The target is a CoA-binding domain-containing protein from Smittium.

Target sequence: MSSSQLAFFSSKLFAVSGASADPSKFGNIILNHYLSNKYKVIPINPRGGKIQDLECATSIQEFIQLAKSKFNLEPNQLSLSIVTPPAISEKTIFAAIEAGIKNIWLQPGSEPSGYKEMAIKNNVSIIGGGPCVLVSSAM

Starting binder: MSIEELMEILERRIQRLIREIQELEREDFEEEFGDEKDNDADKDEEKKNIKKILIKIFKALIKLLKLLRKFEREEEA

Modelled complex:
């Protein structure tokens, strides 16, 4: 496991951007992985509501508000999984960077072009280009 | 072939499989929210069935990878 992957999993709270209540969607599989391995996780979905009895954050801003109010955690103590189409992922990365999130994981197929340059320019860790959170945590 | 080489091959197959699953999800989204209606119900059912199979294969490959890693650790001990 790389140093970036170790840092990612060291967080006490995670989010899944692109989480879904639909069990046939990959965003549901990712969310359930966090739950079954007993990670504390918040689903992020613009529709809001509840997924797997968890209250959804509708945005990155709502996620960081919940992290602070319920967990007393600052954005640099959080890790964000992204499982959305590349154009949406790009917007989510910008929002996460603006909010101060330092550990981001792009699932295969979610990577916007230029994500590596975004990571360097903003001094954040963005895992992408192949690694899957289910594969790496299975180690 | 070594266990390490087999695990590397398996990880690459898993990565490609995830990309294929997500491509099917994008196509479904565009069909549901597009202005044109697709009346080919057999084609939609086939895509749904293919996606279900790919997800089952994905879960099986993850289980196999976990097992191979366990065997590799036991050999090193």
């Amino acid at each position: 496991m790389s140093s970036s992957q170790l840092a990612f999993f060291s967080s006490k709270l995670f989010a899944v951007s692109g989480a879904s209540a639909d069990p046939s969607k990959f965003g549901n599989i990712i969310l359930n992985h966090y739950l079954s391995n007993k990670y504390k996780v918040i689903p992020i979905n613009p529709r809001g509501g509840k997924i797997q009895d968890l209250e959804c954050a509708t945005s990155i801003q709502e996620f960081i508000q919940l992290a602070k109010s319920k967990f007393n955690l600052e954005p640099n103590q959080l890790s964000l999984s992204i499982v959305t189409p590349p154009a949406i992922s790009e917007k989510t990365i910008f929002a996460a960077i603006e909010a101060g999130i330092k550990n981001i994981w792009l699932q295969p197929g979610s990577e916007p072009s230029g994500y590596k340059e975004m990571a360097i320019k903003n001094n954040v860790s963005i895992i992408g280009g192949g690694p899957c959170v289910l594969v790496s945590s299975a180690m | 072939m070594s266990i390490e080489e087999l695990m590397e091959i398996l990880e690459r197959r898993i990565q490609r499989l995830i990309r294929e699953i997500q491509e099917l999800e994008r196509e479904d989204f565009e069909e549901e929210f597009g202005d044109e209606k697709d009346n080919d119900a057999d084609k939609d059912e086939e895509k749904k069935n293919i996606k279900k199979i790919l997800i089952k294969i994905f879960k099986a490959l993850i289980k196999l990878l976990k097992l191979l890693r366990k065997f590799e650790r036991e050999e090193e001990a």

All structures here are computed, so every effect on binding is a prediction rather than a measurement.

## Mutant 1

In binder helix 1, R26 rests against target P85 and P86 and hydrogen-bonds to the G109 backbone. In helix 2, F58 meets target F26 and L134. What does R26K/F58Y do?

Result: The modelled interaction gets much weaker. The binder cannot be placed reliably, so contacts offer no explanation.

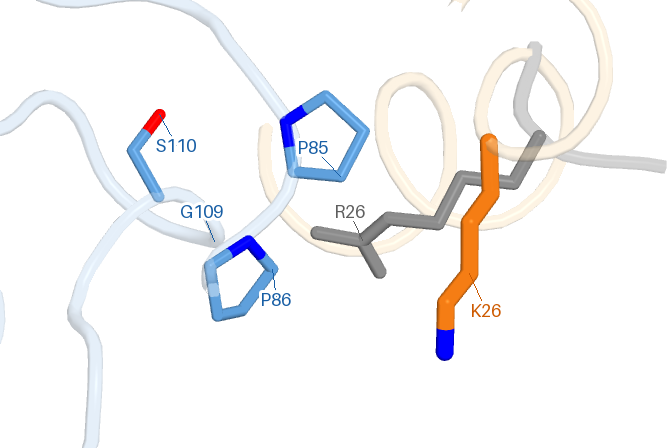
R26K near target P85, P86 and G109, with the old side chain gray, the new one orange and target residues blue. Each close-up shows one of several predicted models, with close polar atoms joined by dashes; the text counts only contacts that most of the models share.

## Mutant 2

Helix 1's R19 touches target P108 and forms a salt bridge with E111. In helix 2, F58 meets target F26 and L134, K66 meets target A138, and R69 meets target M139 and V135, hydrogen-bonding to the latter's backbone. How does R19L/F58L/K66L/R69Y fare?

Result: It comes out behind in the prediction. The salt bridge and hydrogen bond vanish, and L58 and Y69 only graze the target. Losing those polar links probably contributes.

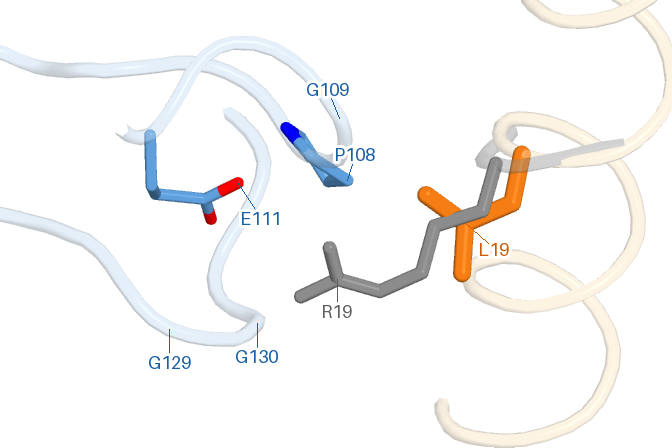
R19L near target P108 and E111.

## Mutant 3

Binder F33, in helix 1, and K37, in a loop, make no consistent target contact. Does F33Y/K37V matter?

Result: The modelled interaction gets stronger, and this becomes the current lead. Y33 settles against target P46 and I88, and binder D28 gains a salt bridge to target K25. Since V37 stays unengaged, the tyrosine seems the likelier contributor, though it is not tested alone.

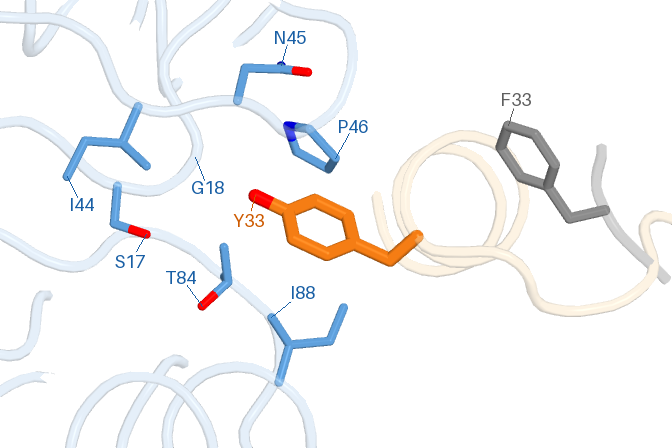
F33Y near target P46, T84 and I88, with the old binder overlaid on the new pose.

## Mutant 4

Helix 1's Q22 hydrogen-bonds to target S110 and the P108 backbone, while binder K66 brushes target M139. What follows from Q22E/K66R?

Result: The mutant falls far behind in the prediction, with no dependable placement. One possible cause is that glutamate cannot donate a hydrogen bond to a backbone carbonyl as glutamine does.

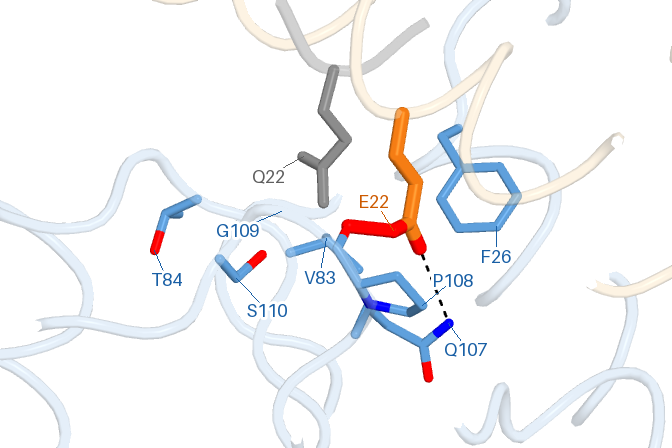
Q22E near target F26, P108 and S110.

## Mutant 5

In helix 1, E25 touches target K25 and hydrogen-bonds to the F26 backbone, while D28 pairs with target K25. What about E25D/D28N?

Result: The modelled interaction weakens. D25 loses the hydrogen bond and N28 the salt bridge, suggesting that reach, charge or both matter here.

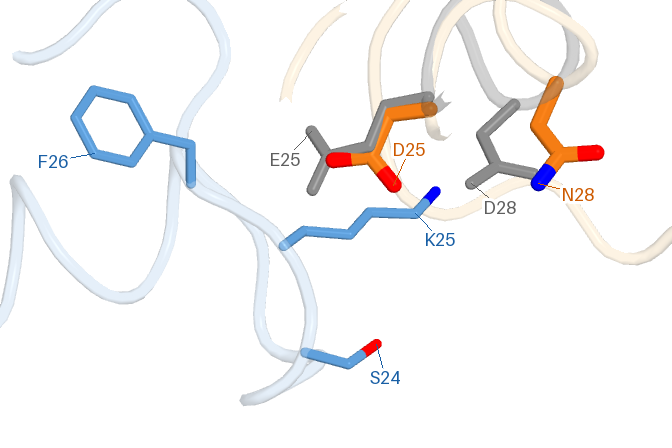
E25D/D28N near target S24, K25 and F26.

## Mutant 6

Along helix 1, Q15 lies against target P108 and G130, and F29 against target T84 and P85. Where does Q15E/F29H land?

Result: Behind the current lead in the prediction. E15 keeps its neighbors, but H29 disengages, and links to target K25 and N45 disappear. Histidine may be too polar for this patch.

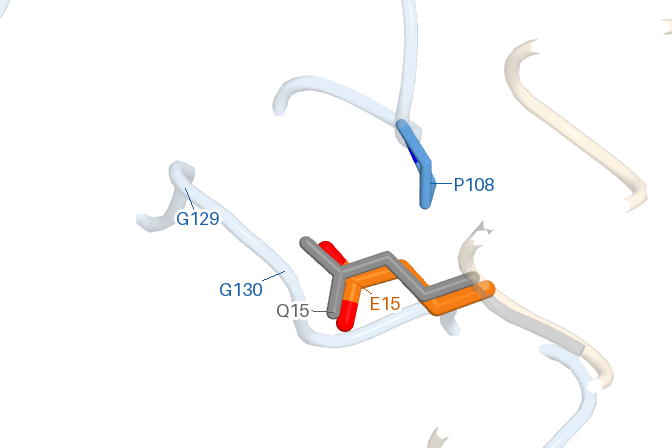
Q15E near target P108, G129 and G130.

## Mutant 7

Helix 1's E32 hydrogen-bonds to target N45 and touches R47. In helix 2, F58, L65 and, lightly, I62 together cover target F26, L134 and V135. How does E32L/F58W/I62P/L65M compare?

Result: The modelled interaction is weaker. Although W58 adds target I29, L32 loses the hydrogen bond, M65 loosens and P62 disengages. Proline may also distort the helix.

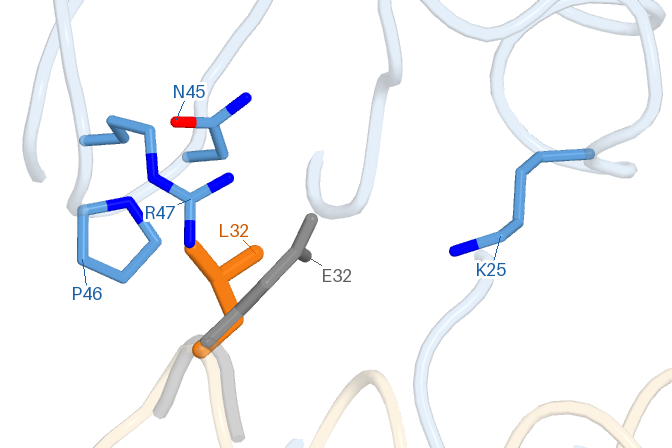
E32L near target N45, P46 and R47.

## Mutant 8

Binder R19 pairs with target E111, F29 meets target T84 and P85, E32 bonds to target N45, and L65 covers target V135. What happens with R19K/F29I/E32P/L65E?

Result: Predicted binding is far weaker, and no reliable pose emerges. A proline within a helix and a charge facing valine are both plausible causes.

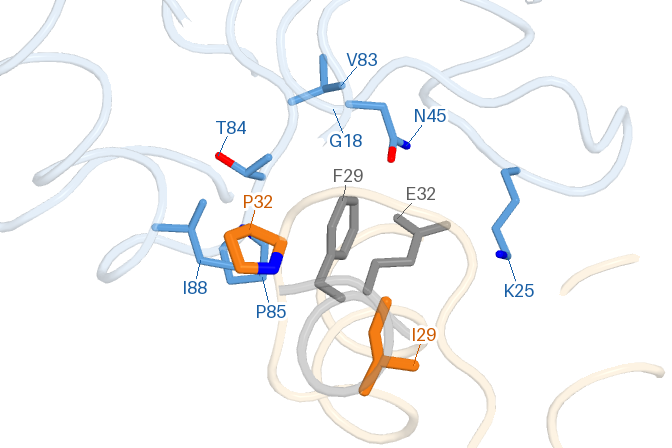
E32P/F29I near target N45, T84 and P85, with the mutant overlaid on the earlier pose.

## Mutant 9

Binder Q15 sits on target P108 and G130, and K66 skims target M139. What does Q15R/K66W change?

Result: It comes out behind in the prediction. R15 keeps both neighbors and W66 reaches target A138, while binder I14 leaves target V135. These changes do not clearly explain the decline.

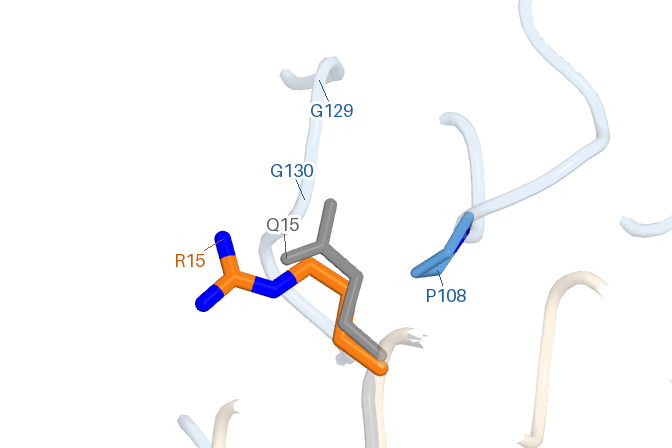
Q15R near target P108, G129 and G130.

## Mutant 10

In helix 1, I18 contacts target F26, P108 and C132, and F29 contacts target T84 and P85. In helix 2, K52 has no steady partner and K59 grazes target I29. How does I18V/F29V/K52R/K59F fare?

Result: It comes out ahead in the prediction, and all four edits carry forward. F59 packs against target I29, the valines retain most of the old contacts, and R52 stays free. Binder I21, E30 and F58 gain contacts too, so a snugger nonpolar fit is a reasonable inference.

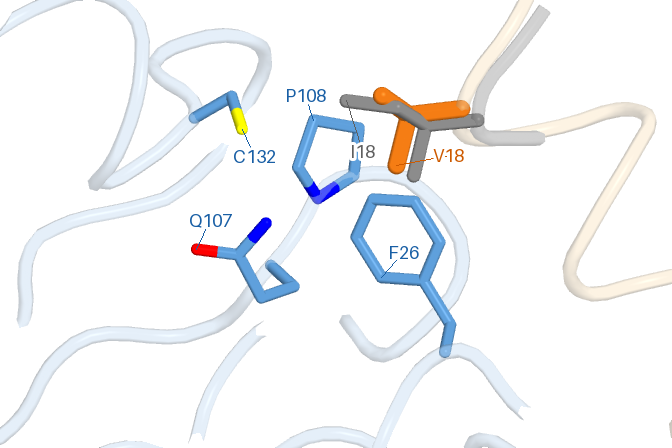
I18V near target F26, P108 and C132.

## Mutant 11

Binder Y33 now touches target P46, T84 and I88, and F59 touches target I29. What does Y33L/F59Y do?

Result: The modelled interaction gets much weaker. Y59 retains its partner, but L33 loses all three, and binder V29 and E30 leave target P85. The ring at 33 probably helps anchor this end of the helix.

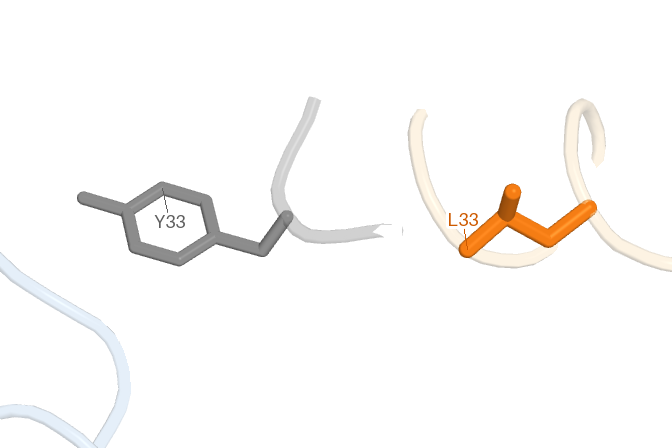
Y33L, with the old binder overlaid on the new pose and no target residue close enough to draw.

## Mutant 12

Binder E25 and K51 (helix 2) hydrogen-bond to the backbones of target F26 and S24, respectively. R26 meets target P85, and Y33 meets target P46, T84 and I88. What about E25K/R26Q/Y33S/K51R?

Result: The prediction puts it behind. The binder shifts, positions 25, 26 and 33 disengage, and R51 touches target S24 without the hydrogen bond. Repulsion from target K25 and the missing ring may both contribute.

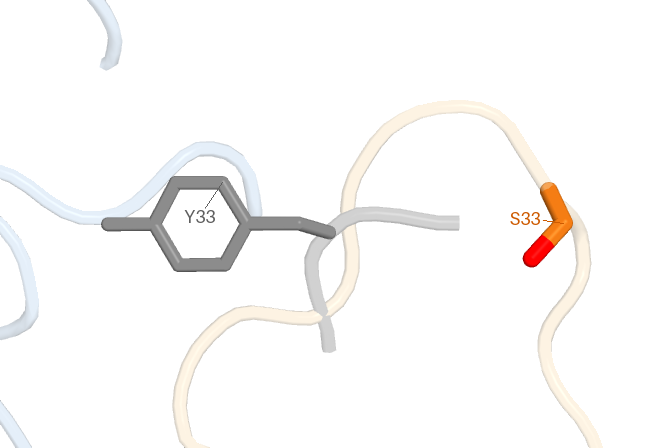
Y33S, with the old binder overlaid on the new pose and no target residue within drawing range.

## Mutant 13

Binder R19 pairs with target E111, helix 1's I21 touches target F26, Y33 covers target P46, T84 and I88, and L65 meets target V135. Where does R19K/I21T/Y33F/L65V land?

Result: Its modelled interaction is weaker. T21 holds its contact and F33 adds target G18 and N45, but K19 loses the salt bridge and V65 disengages. Those losses seem the likelier explanation.

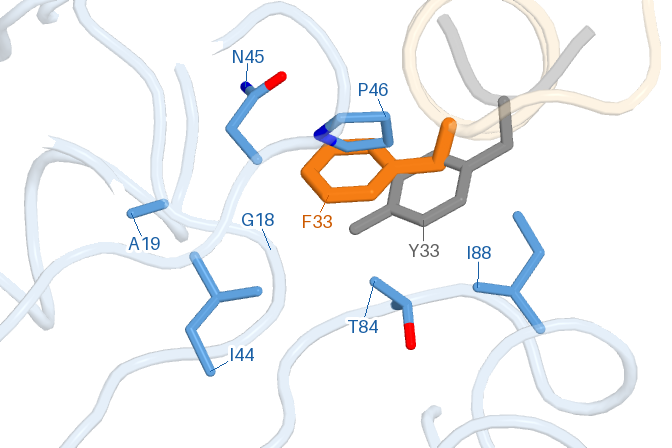
Y33F near target G18, N45, P46, T84 and I88.

## Mutant 14

Helix 1's I14 rests on target V135, and helix 2's K66 on target A138. Does I14V/K66P matter?

Result: The prediction is about level, and the current lead stays. V14 still reaches target V135, while P66 loses contact, suggesting that position 66 contributes little.

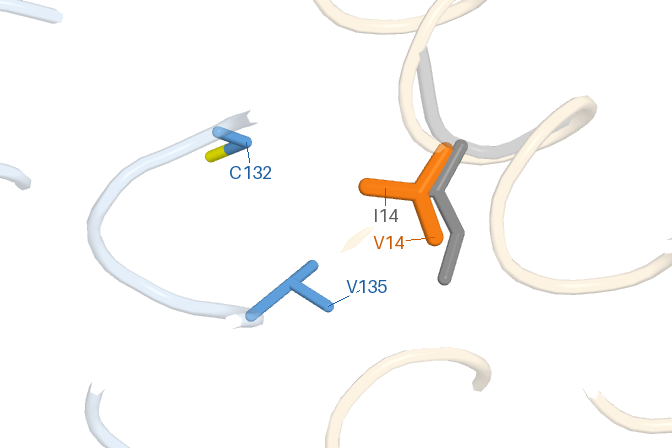
I14V near target C132 and V135.

## Mutant 15

Helix 1's E11 lies against target V135, and binder F59 against target I29. What follows from E11Q/F59M?

Result: The mutant comes out far behind in the prediction. Q11 keeps its contact, but M59 moves to target L134, and binder I55 also leaves target I29. The ring at 59 may help seat helix 2.

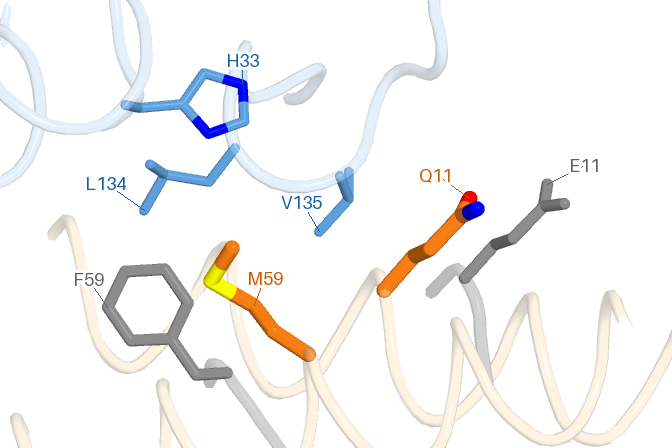
E11Q/F59M near target H33, L134 and V135, with the old binder overlaid on the new pose.

## Mutant 16

Binder E11 touches target V135, and F58 touches target F26, C132 and L134. How does E11I/F58L compare?

Result: The modelled interaction gets stronger, making this the current lead. I11 contacts target V135, L58 only skims the surface, and binder Q15 gains hydrogen bonds to the target's G130 and C132 backbones. Isoleucine plausibly suits valine better than glutamate does. F58L also appears in mutant 2, which falls behind, so its own value is uncertain.

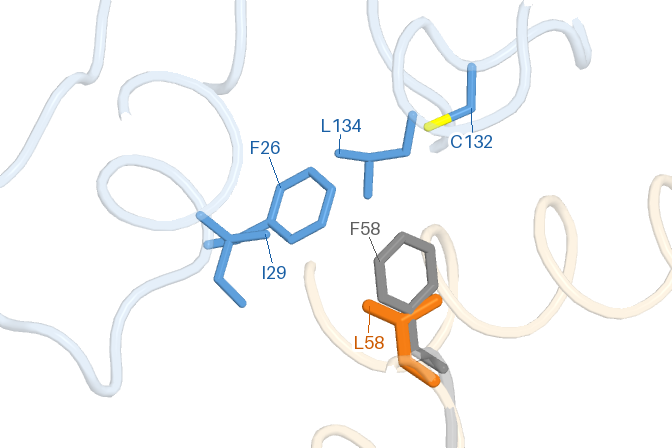
F58L near target F26, C132 and L134.

## Mutant 17

Binder R19 touches target P108 and G109 and pairs with E111, while L65 covers target V135. What happens with R19K/L65A?

Result: It trails in the prediction. K19 retains only target P108, and A65 loses contact. Both replacements may be too short, though their effects are not separated.

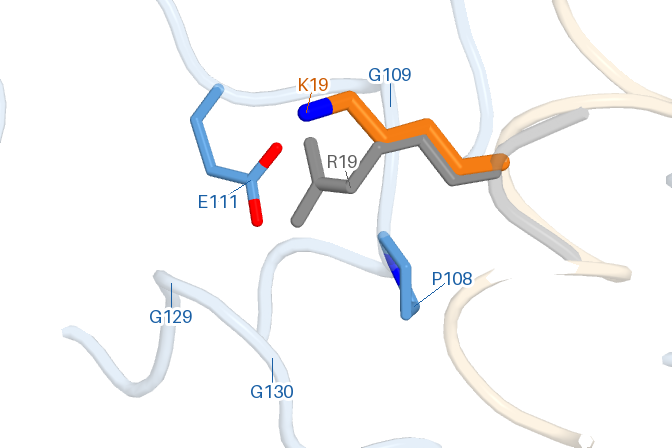
R19K near target P108, G109 and E111.

## Mutant 18

Helix 1's E30 touches target P85, while A77, at the binder's tail, has no steady partner. What does E30L/A77Q do?

Result: The modelled interaction is essentially unchanged, so neither edit is kept. L30 adds target I88 with no evident benefit, and Q77 remains free.

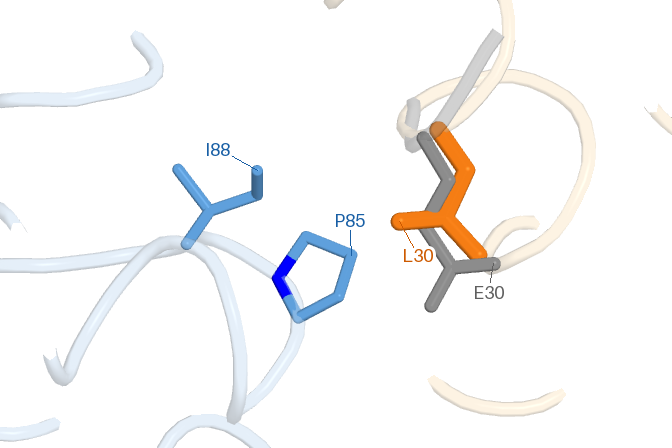
E30L near target P85 and I88.

## What the predictions favor

The best design is mutant 16, far ahead of the start in the prediction. It carries E11I/I18V/F29V/F33Y/K37V/K52R/F58L/K59F.

Final binder: MSIEELMEILIRRIQRLVREIQELEREDVEEEYGDEVDNDADKDEEKKNIKRILIKILFALIKLLKLLRKFEREEEA

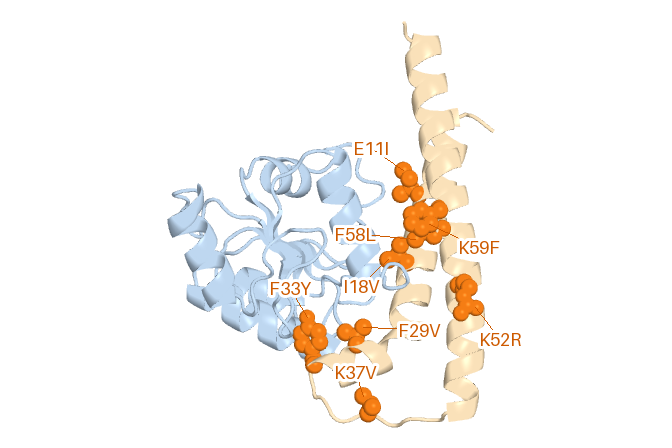
The final complex, with the target pale blue, the binder pale orange and side chains that differ from the start as orange spheres.

Because the edits come in groups, individual preferences are inferred. The predictions favor aromatic rings at binder 33, against target P46, T84 and I88, and at binder 59, against target I29. They also favor nonpolar side chains at binder 11, 14 and 65 around target V135. Valine appears sufficient at binder 18 and 29, and leucine can serve at 58.

The favored polar contacts lie mostly along binder helix 1: Q15, Q22 and E25 hydrogen-bond to the target backbone, R19 pairs with target E111, and E32 engages target N45 and R47. The predictions argue against shortening binder 19, 25 or 65, placing acids at 15, 22 or 65, putting proline at 32 or 62, and removing the rings at 33 and 59.